Target, glutathione peroxidase from Varanus komodoensis: MMRVVQKEDDFYSFKVVNIRGKLVSLDKYRGSVSLVVNVASECGYTDSHYKALQKLQRELGPYHFNVLAFPCNQFDQQEPNTNKEIETFARKTYQVTFPMFSKVAVKGTGAHPAFKYLTGENTVGTSAIQLRCN

Starting binder, a nanobody (VHH): QVQLQESGGGLVQAGGSLRLSCAASGYIFGILLMGWYRQAPGKEREFVAAIIADILIDYADSVKGRFTISRDNAKNTVYLQMNSLKPEDTAVYYCAALSLLGGGRWYWGQGTQVTVSS

Modelled complex:
């Protein structure tokens, strides 16, 4: 799943756990456009997706833009790893510089409230952009 | 400051194909997303397809497997290849771009009519 979140959006009022296990507020990203994306380490498109996301962050970061990456195992169980393994893989293999968060449920009754918000509203006139793993 | 120019619309029989083009000009730096939306008479504008960079692609469920979005970065042009067209695809098709300048701003083309006859 992928969503573009505009600079002023109630998404930034949510609190989430970052990939190091700390509860953080998304309010620090208010005023920037965010690409909220679910990532997976064992997807056939993992290499191309991480490279594309890091390129976006490098090139568009100066324009008040952030990739916000949330690992998710709900798409064919393609993210079975721990948060530590996920971060190490992303940062060592792809030199990721964008923010990463703790693995999260994004659909179903156990979905994180922030993702229930995102999937209940089309904030930029686009549907969810899914990474091509299915 | 971004201008979008669509082309390639027209009349086609059901089962046929069309290729839409959208050329971006003006201040094109900072464009995050380009895509296509459509609006049939009496209906709201709806999402069709979007592309971020040259690989992050999404489609509306109603067009998956029939439509393909692509981008030629050298020409700053996005394309929509529409195959197996149905009468319900009849609409005005709009090119859209999201630029990050000014904290995020949408730009729209003038639209191009696609009519699919049975």
């Amino acid at each position: 799943m992928m969503r573009v979140v505009q600079k002023e959006d109630d998404f930034y009022s949510f609190k989430v756990v970052n990939i190091r296990g700390k509860l953080v507020s998304l309010d620090k990203y208010r005023g920037s456009v965010s690409l909220v994306v679910n990532v997976a380490s064992e997807c056939g498109y993992t290499d191309s997706h991480y490279k594309a996301l890091q390129k976006l962050q490098r090139e568009l970061g100066p324009y008040h833009f952030n990739v916000l990456a949330f690992p998710c195992n709900q798409f064919d169980q393609q993210e079975p790893n721990t948060n530590k393994e996920i971060e190490t893989f992303a940062r060592k293999t792809y030199q990721v510089t964008f923010p990463m968060f703790s693995k999260v449920a994004v659909k179903g009754t156990g979905a994180h409230p922030a993702f229930k918000y995102l999937t209940g509203e089309n904030t930029v006139g686009t549907s969810a952009i899914q990474l091509r793993c299915n | 400051q971004v201008q979008l120019q669509e082309s390639g619309g027209g009349l086609v029989q059901a089962g046929g194909s069309l290729r839409l083009s959208c050329a971006a000009s003006g201040y094109i730096f900072g464009i995050l997303l380009m895509g296509w939306y459509r609006q049939a008479p009496g209906k709201e504008r709806e999402f069709v397809a979007a592309i971020i960079a040259d690989i992050l692609i999404d489609y509306a469920d109603s067009v998956k497997g029939r439509f393909t979005i692509s981008r030629d970065n050298a020409k700053n042009t996005v394309y929509l290849q529409m195959n197996s067209l149905k009468p319900e695809d009849t609409a005005v098709y709009y090119c859209a771009a999201l630029s990050l300048l000014g904290g995020g701003r949408w730009y729209w083309g003038q639209g191009t009519q696609v009519t699919v006859s049975s």

The site is a largely hydrophobic surface built from the target's strands (Met2, Val4, Val33, Leu35, Phe65) and helical residues (His49, Ala52, Leu56, Leu60), with Tyr63 and Ile129 in adjoining loops. At the start, binder Leu32 in CDR1 and Leu100 in CDR3 share target Leu60 and Phe65, while binder Ile52 in CDR2 rests against target Leu35, Leu56 and Ile129. Residues are numbered sequentially along each chain, not by an antibody scheme. All structures and binding outcomes here are computational predictions, not assay results.

Trial 1 grafts D58E and G103R onto the starting design, which improves its predicted grip on the target. In CDR2, Glu58 loses the aspartate's hydrogen bond to the backbone of target Ile129, but still touches that residue and reaches Met2. In CDR3, where Gly103 only grazes the target, Arg103 lies against target His64 and hydrogen-bonds to it and to the Gly31 backbone. Nearby, the binder's Gly104 backbone gains hydrogen bonds to target Gln6 and Lys7, and binder Trp106 bonds to the same glutamine. Better anchoring of CDR3 is a plausible cause, though this trial cannot separate the substitutions. Both are carried forward in the current lead.

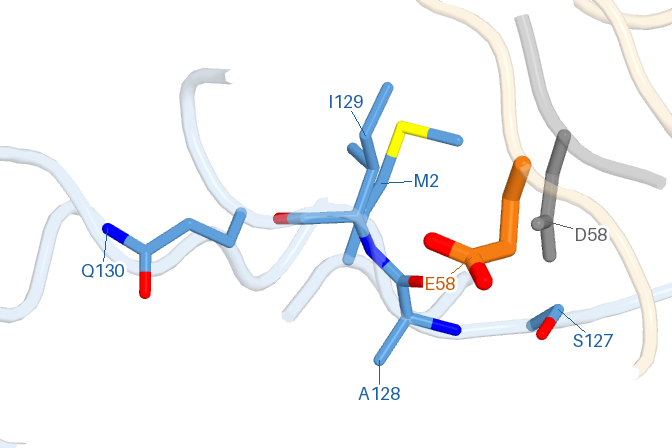
D58E beside target Met2, Ile129 and Gln130, with the old side chain in gray, the new one in orange and target residues in blue. Only one of the repeated predictions is pictured each time, with dashes for its possible hydrogen bonds; a bond that most other predictions lack is treated as absent in the text.

Trial 2 pairs L98W with G104I in CDR3, and our model estimates that binding diminishes sharply. In the current lead, Leu98 touches target Val4 and the Gly104 backbone bonds to target Gln6 and Lys7. The variant cannot be placed reliably, so there are no new contacts to read. Added bulk at either position may keep the loop from seating.

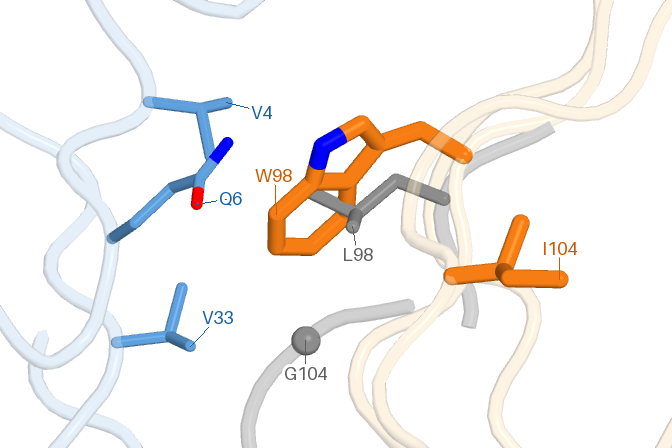
L98W and G104I, with target Val4, Gln6 and Val33.

For A53L in trial 3, computed binding is essentially unaltered. Ala53 in CDR2 touches target Leu56, and leucine extends along the helix to Ala52 and Lys55. Elsewhere, binder Leu33 replaces Glu58 against target Ile129, and the glutamate bonds to the backbone of target Arg132. There seems to be room for leucine but no net benefit, so alanine stays.

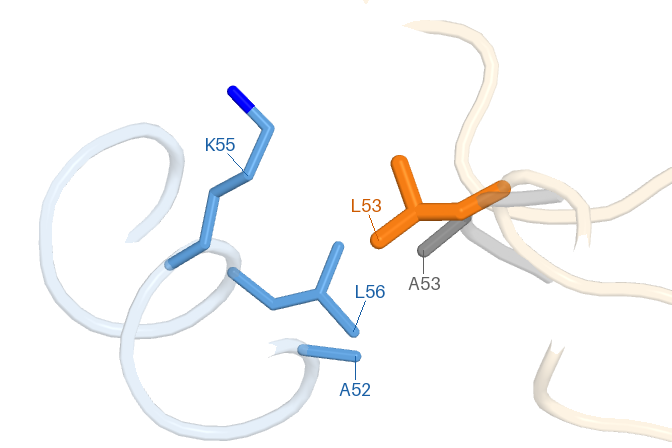
A53L beside target Ala52, Lys55 and Leu56.

Trial 4 puts L98Y into the current lead and loosens its predicted grip. Tyrosine keeps the leucine's contact with target Val4 and adds Val33. Further along CDR3, however, Arg103 loses its bond to target Gly31, and Gly104 its bonds to target Gln6 and Lys7. The larger ring probably displaces the loop, costing more than the extra packing returns.

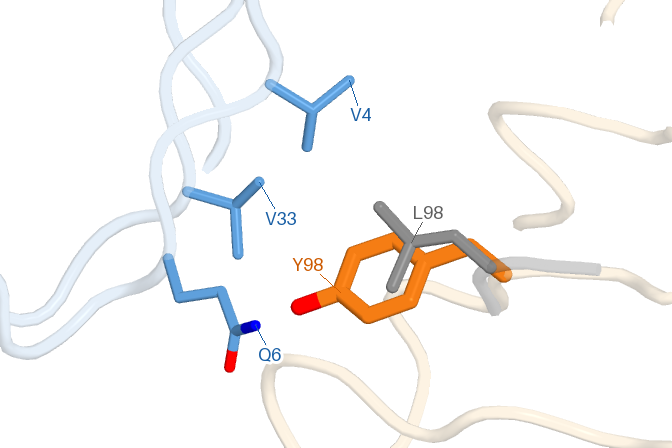
L98Y with target Val4, Gln6 and Val33.

In trial 5, our model estimates that E58F diminishes binding. Binder Glu58 lies against target Met2 and Ile129, while phenylalanine keeps Met2 and exchanges Ile129 for Leu131. That small exchange does not clearly explain the loss, though a polar side chain may be better suited to the backbone groups of this target loop.

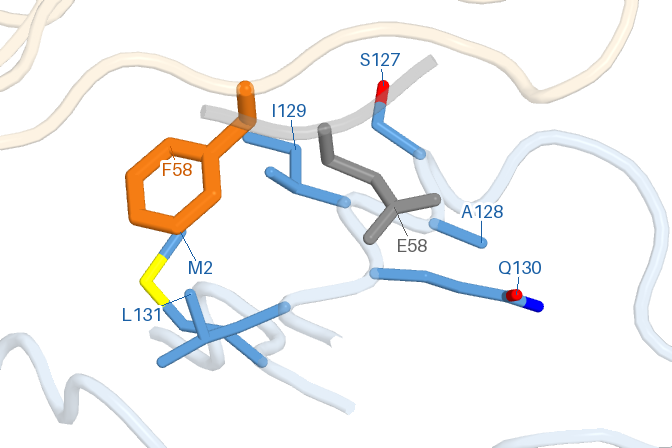
E58F near target Met2, Ile129 and Leu131.

Trial 6 makes L33Q, and computed binding is much weaker. Leucine and glutamine at this CDR1 position both merely brush target Val4, so direct contact does not account for the result. Elsewhere, binder Ile52 leaves target Leu56, binder Leu56 leaves target Leu53, and binder Gly104 loses its bond to target Gln6. Leu33 may support the neighbouring binding loops in a way that a polar amide cannot.

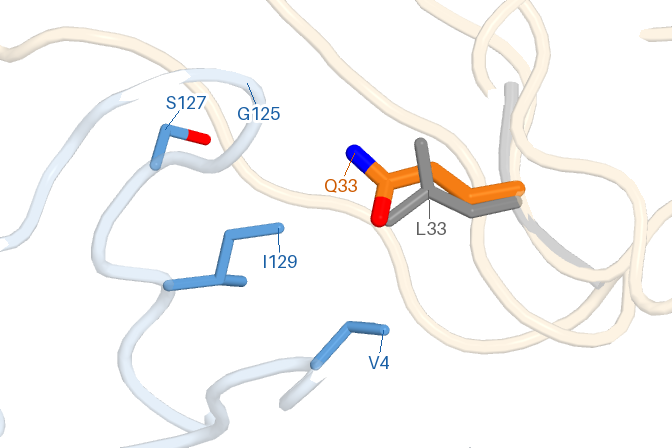
L33Q with target Val4, Ser127 and Ile129.

Introducing R103Q in trial 7 greatly loosens the predicted grip. Glutamine touches and hydrogen-bonds to target Lys7, in place of the arginine's links to Gly31 and His64. The binder shifts, and its Gly104 and Trp106 lose their bonds to target Lys7 and Gln6, respectively. This single substitution isolates the value of Arg103, whose reach and multiple hydrogen-bond donors probably hold CDR3 in position.

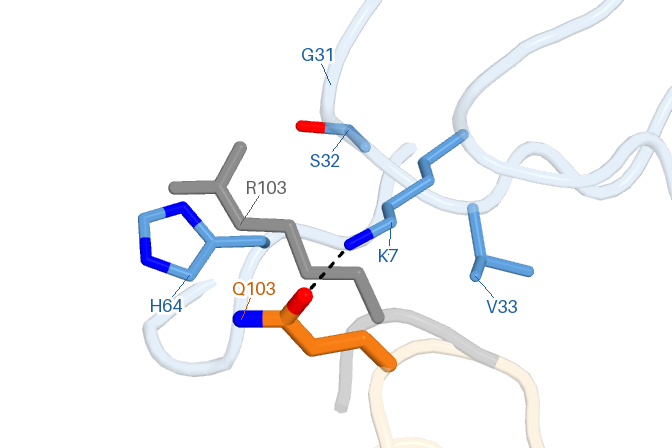
R103Q among target Lys7, Gly31 and His64.

Trial 8 combines E58W and R103L, for which our model estimates a steep fall in binding. No dependable placement emerges to compare with the contacts of binder Glu58 (target Met2 and Ile129) and Arg103 (target Gly31 and His64). A leucine side chain cannot supply the arginine's hydrogen bonds, and tryptophan may share the drawback of phenylalanine at 58, but the loss cannot be apportioned.

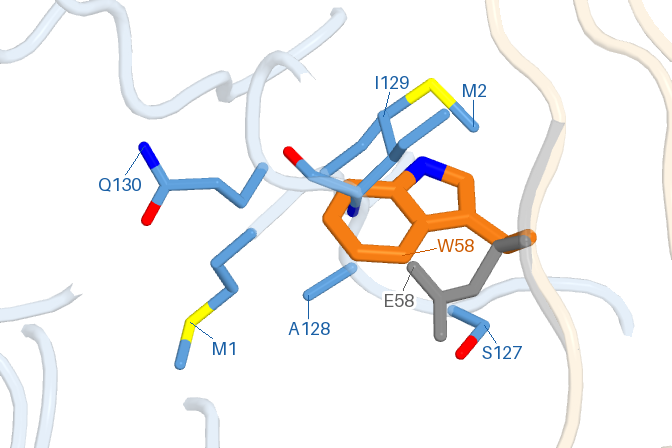
E58W, with the variant laid onto the earlier design's pose, near target Met2, Ile129 and Gln130.

For L32Y with Y59E in trial 9, the computed result is weaker binding. Binder residue 32 moves from target Phe65 to Leu60 on becoming tyrosine. In CDR2, Glu59 just skims target Gln130, where Tyr59 has no lasting contact. Binder Ile52 also leaves target Leu35, and binder Gly104 loses its bond to target Lys7. The phenol may fit the hydrophobic patch poorly, although either substitution could be responsible.

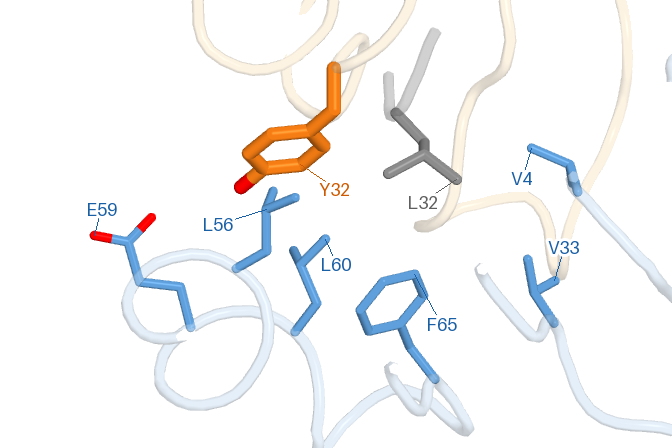
L32Y with target Val4, Leu60 and Phe65.

Trial 10 grafts L33Y and L56V onto the current lead, and its predicted grip loosens greatly. Binder Tyr33 lacks even the leucine's faint contact with target Val4. In CDR2, Leu56 lies against target His49 and Leu53, whereas the shorter valine meets Met2 and Leu131. Binder Ile52 also comes away from target Leu35 and Leu56. CDR2 appears to lose its hold on the helix, through either substitution or both.

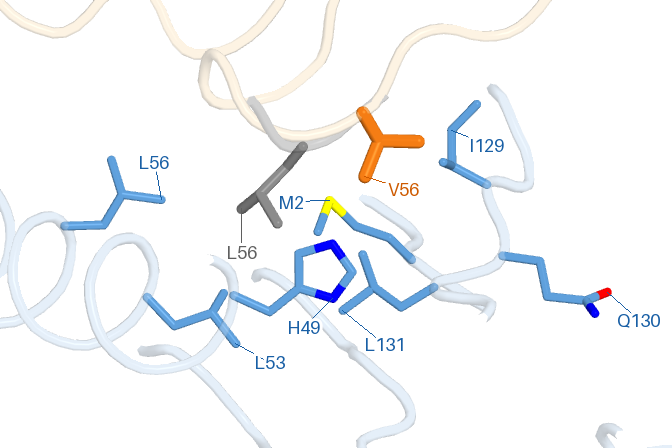
L56V among target Met2, His49, Leu53 and Leu131.

Our model estimates that G104A, in trial 11, reduces binding. Alanine makes only glancing contact with target Gln6, Lys7 and Val33, without the glycine's backbone hydrogen bonds. Its binder neighbour Arg103 also lets go of target Gly31 and His64. Since a methyl group is enough to do this, the loop probably needs the close approach or the backbone angles that glycine allows.

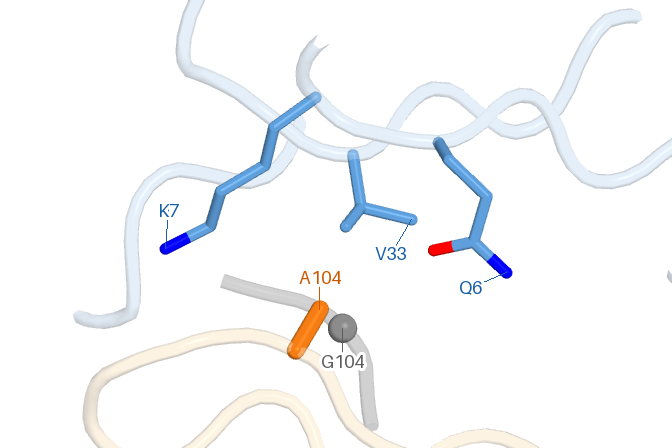
G104A beside target Gln6, Lys7 and Val33.

Trial 12 makes L56W, with weaker computed binding. Tryptophan retains the leucine's contacts with target His49 and Leu53 and adds Met2 and Ala52, but binder Ile52 loses target Leu35 and Leu56. The indole may prop CDR2 away from the surface, gaining contacts at the expense of a well-seated neighbour.

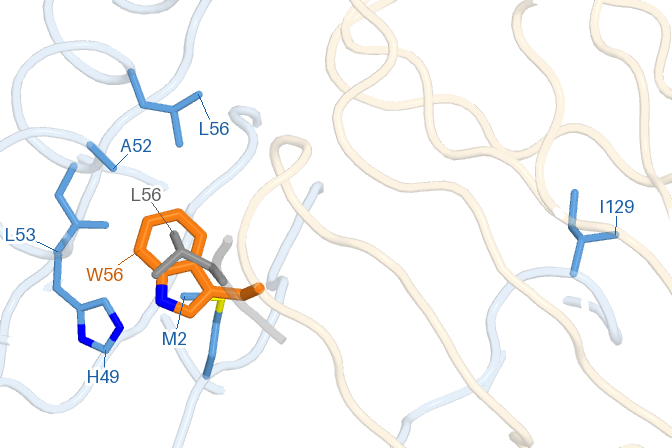
L56W with target Met2, His49, Ala52 and Leu53.

Adding L32K and G104H in trial 13 loosens the predicted grip. Binder Lys32 trades target Phe65 for Leu60 and Tyr63, bringing a charge to a nonpolar patch. Binder His104 gives up the glycine's hydrogen bonds, lies against target Lys7, Ser32, Val33 and His64, and bonds to the Tyr63 backbone. The binder settles differently, with its Ile52 leaving target Met2 and Leu35. The new contacts apparently fail to replace the old, and neither substitution is isolated.

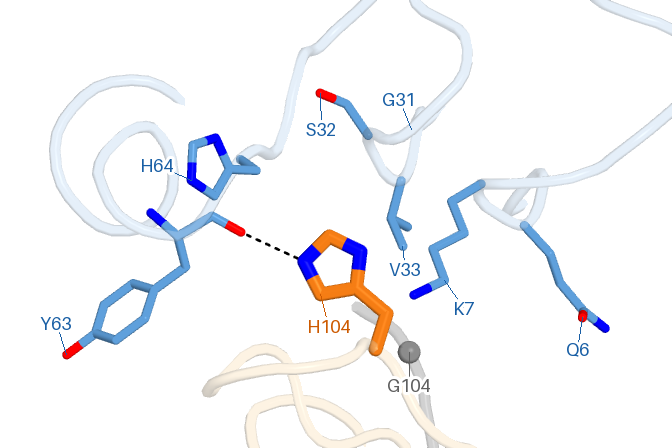
G104H among target Lys7, Val33, Tyr63 and His64.

Trial 14 joins A53F to R103M, and our model estimates greatly diminished binding. Binder Phe53 extends the alanine's contact with target Leu56 to Ala52 and Lys55, as leucine does in trial 3. Binder Met103 touches target Lys7 and His64 without the arginine's hydrogen bonds, and those from binder Gly104 and Trp106 disappear too. Trial 7 makes the missing arginine the likelier cause, though the phenyl ring may contribute.

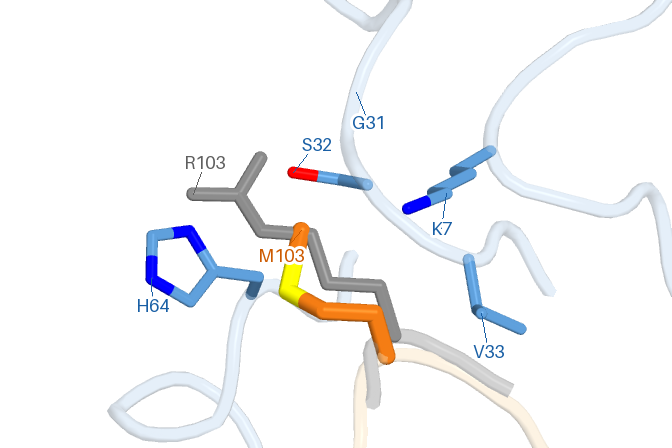
R103M near target Lys7, Gly31 and His64.

For L100R in trial 15, computed binding is far weaker. Binder Leu100 nestles among target Val33, Leu60, Tyr63 and Phe65, while arginine only grazes Leu60 and Tyr63. The binder moves, separating its Ile52 from target Leu35, and a new salt bridge from binder Asp61 to target Arg132 does not compensate. This hydrophobic cluster probably cannot accommodate a long, charged side chain.

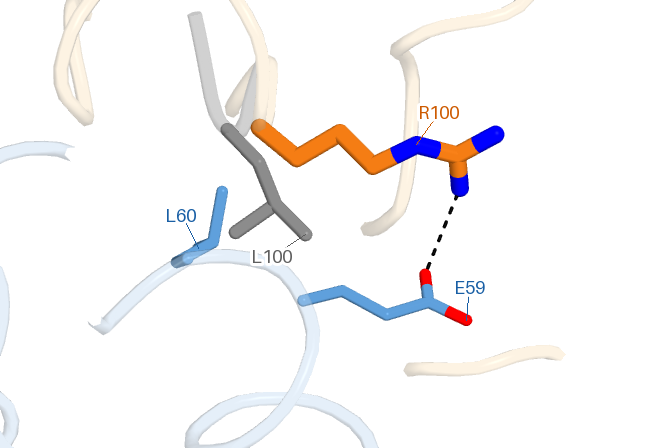
L100R, with the old binder laid onto the new pose, beside target Glu59 and Leu60.

Trial 16 grafts G30L onto the current lead and improves its predicted grip. Gly30 in CDR1 makes no consistent contact, whereas leucine reaches target Tyr63, and binder Leu32 gains target Leu56. The benefit likely comes from adding nonpolar contact with the aromatic ring while leaving the established anchors in place. The substitution is kept.

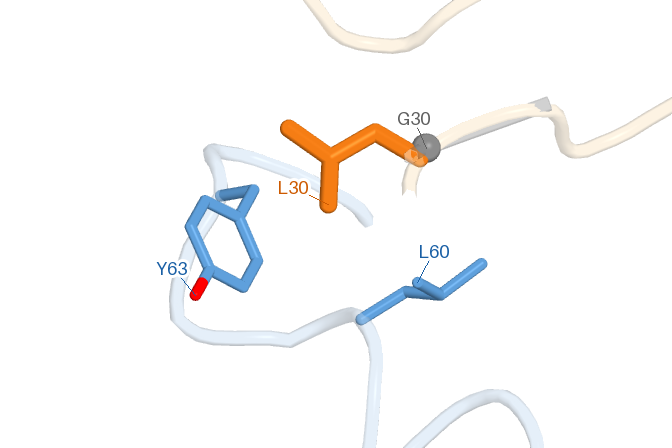
G30L beside target Leu60 and Tyr63.

The best design overall carries G30L, D58E and G103R: QVQLQESGGGLVQAGGSLRLSCAASGYIFLILLMGWYRQAPGKEREFVAAIIADILIEYADSVKGRFTISRDNAKNTVYLQMNSLKPEDTAVYYCAALSLLGRGRWYWGQGTQVTVSS

It is predicted to bind far better than the starting design, with moderate confidence in the modelled interface.

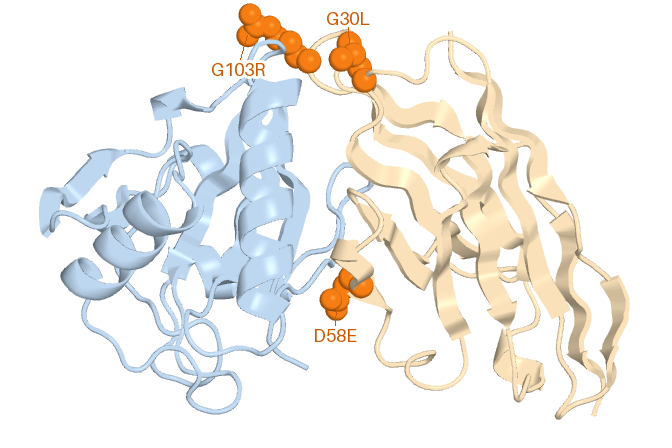
The whole final complex, with the target in pale blue, the binder in pale orange and the side chains that differ from the start as orange spheres.

The predictions favor a binder that covers this target's hydrophobic surface with medium-sized aliphatic side chains. Binder Leu100 fills the cluster of target Val33, Leu60, Tyr63 and Phe65, and binder Ile52 spans target Met2, Leu35, Leu56 and Ile129. Leucines at binder positions 32, 56 and 98 complete the patch, Leu30 extends it over target Tyr63, and Leu33 is worth keeping despite little direct contact.

At the polar edge, they favor arginine at binder position 103 against target His64, and glycine at 104 for backbone hydrogen bonds to target Gln6 and Lys7, with binder Trp106 also bonding to that glutamine. Binder Glu58, which bonds to the backbone of target Gln130 in the final design, is preferred to phenylalanine, though it is never compared with aspartate in isolation. The changes to avoid are a charge at binder position 100, large aromatics at 56, 58 or 98, and replacement of Leu33, Arg103 or Gly104. Extra contact is expected to help only where the existing packing and the CDR3 hydrogen bonds largely survive it.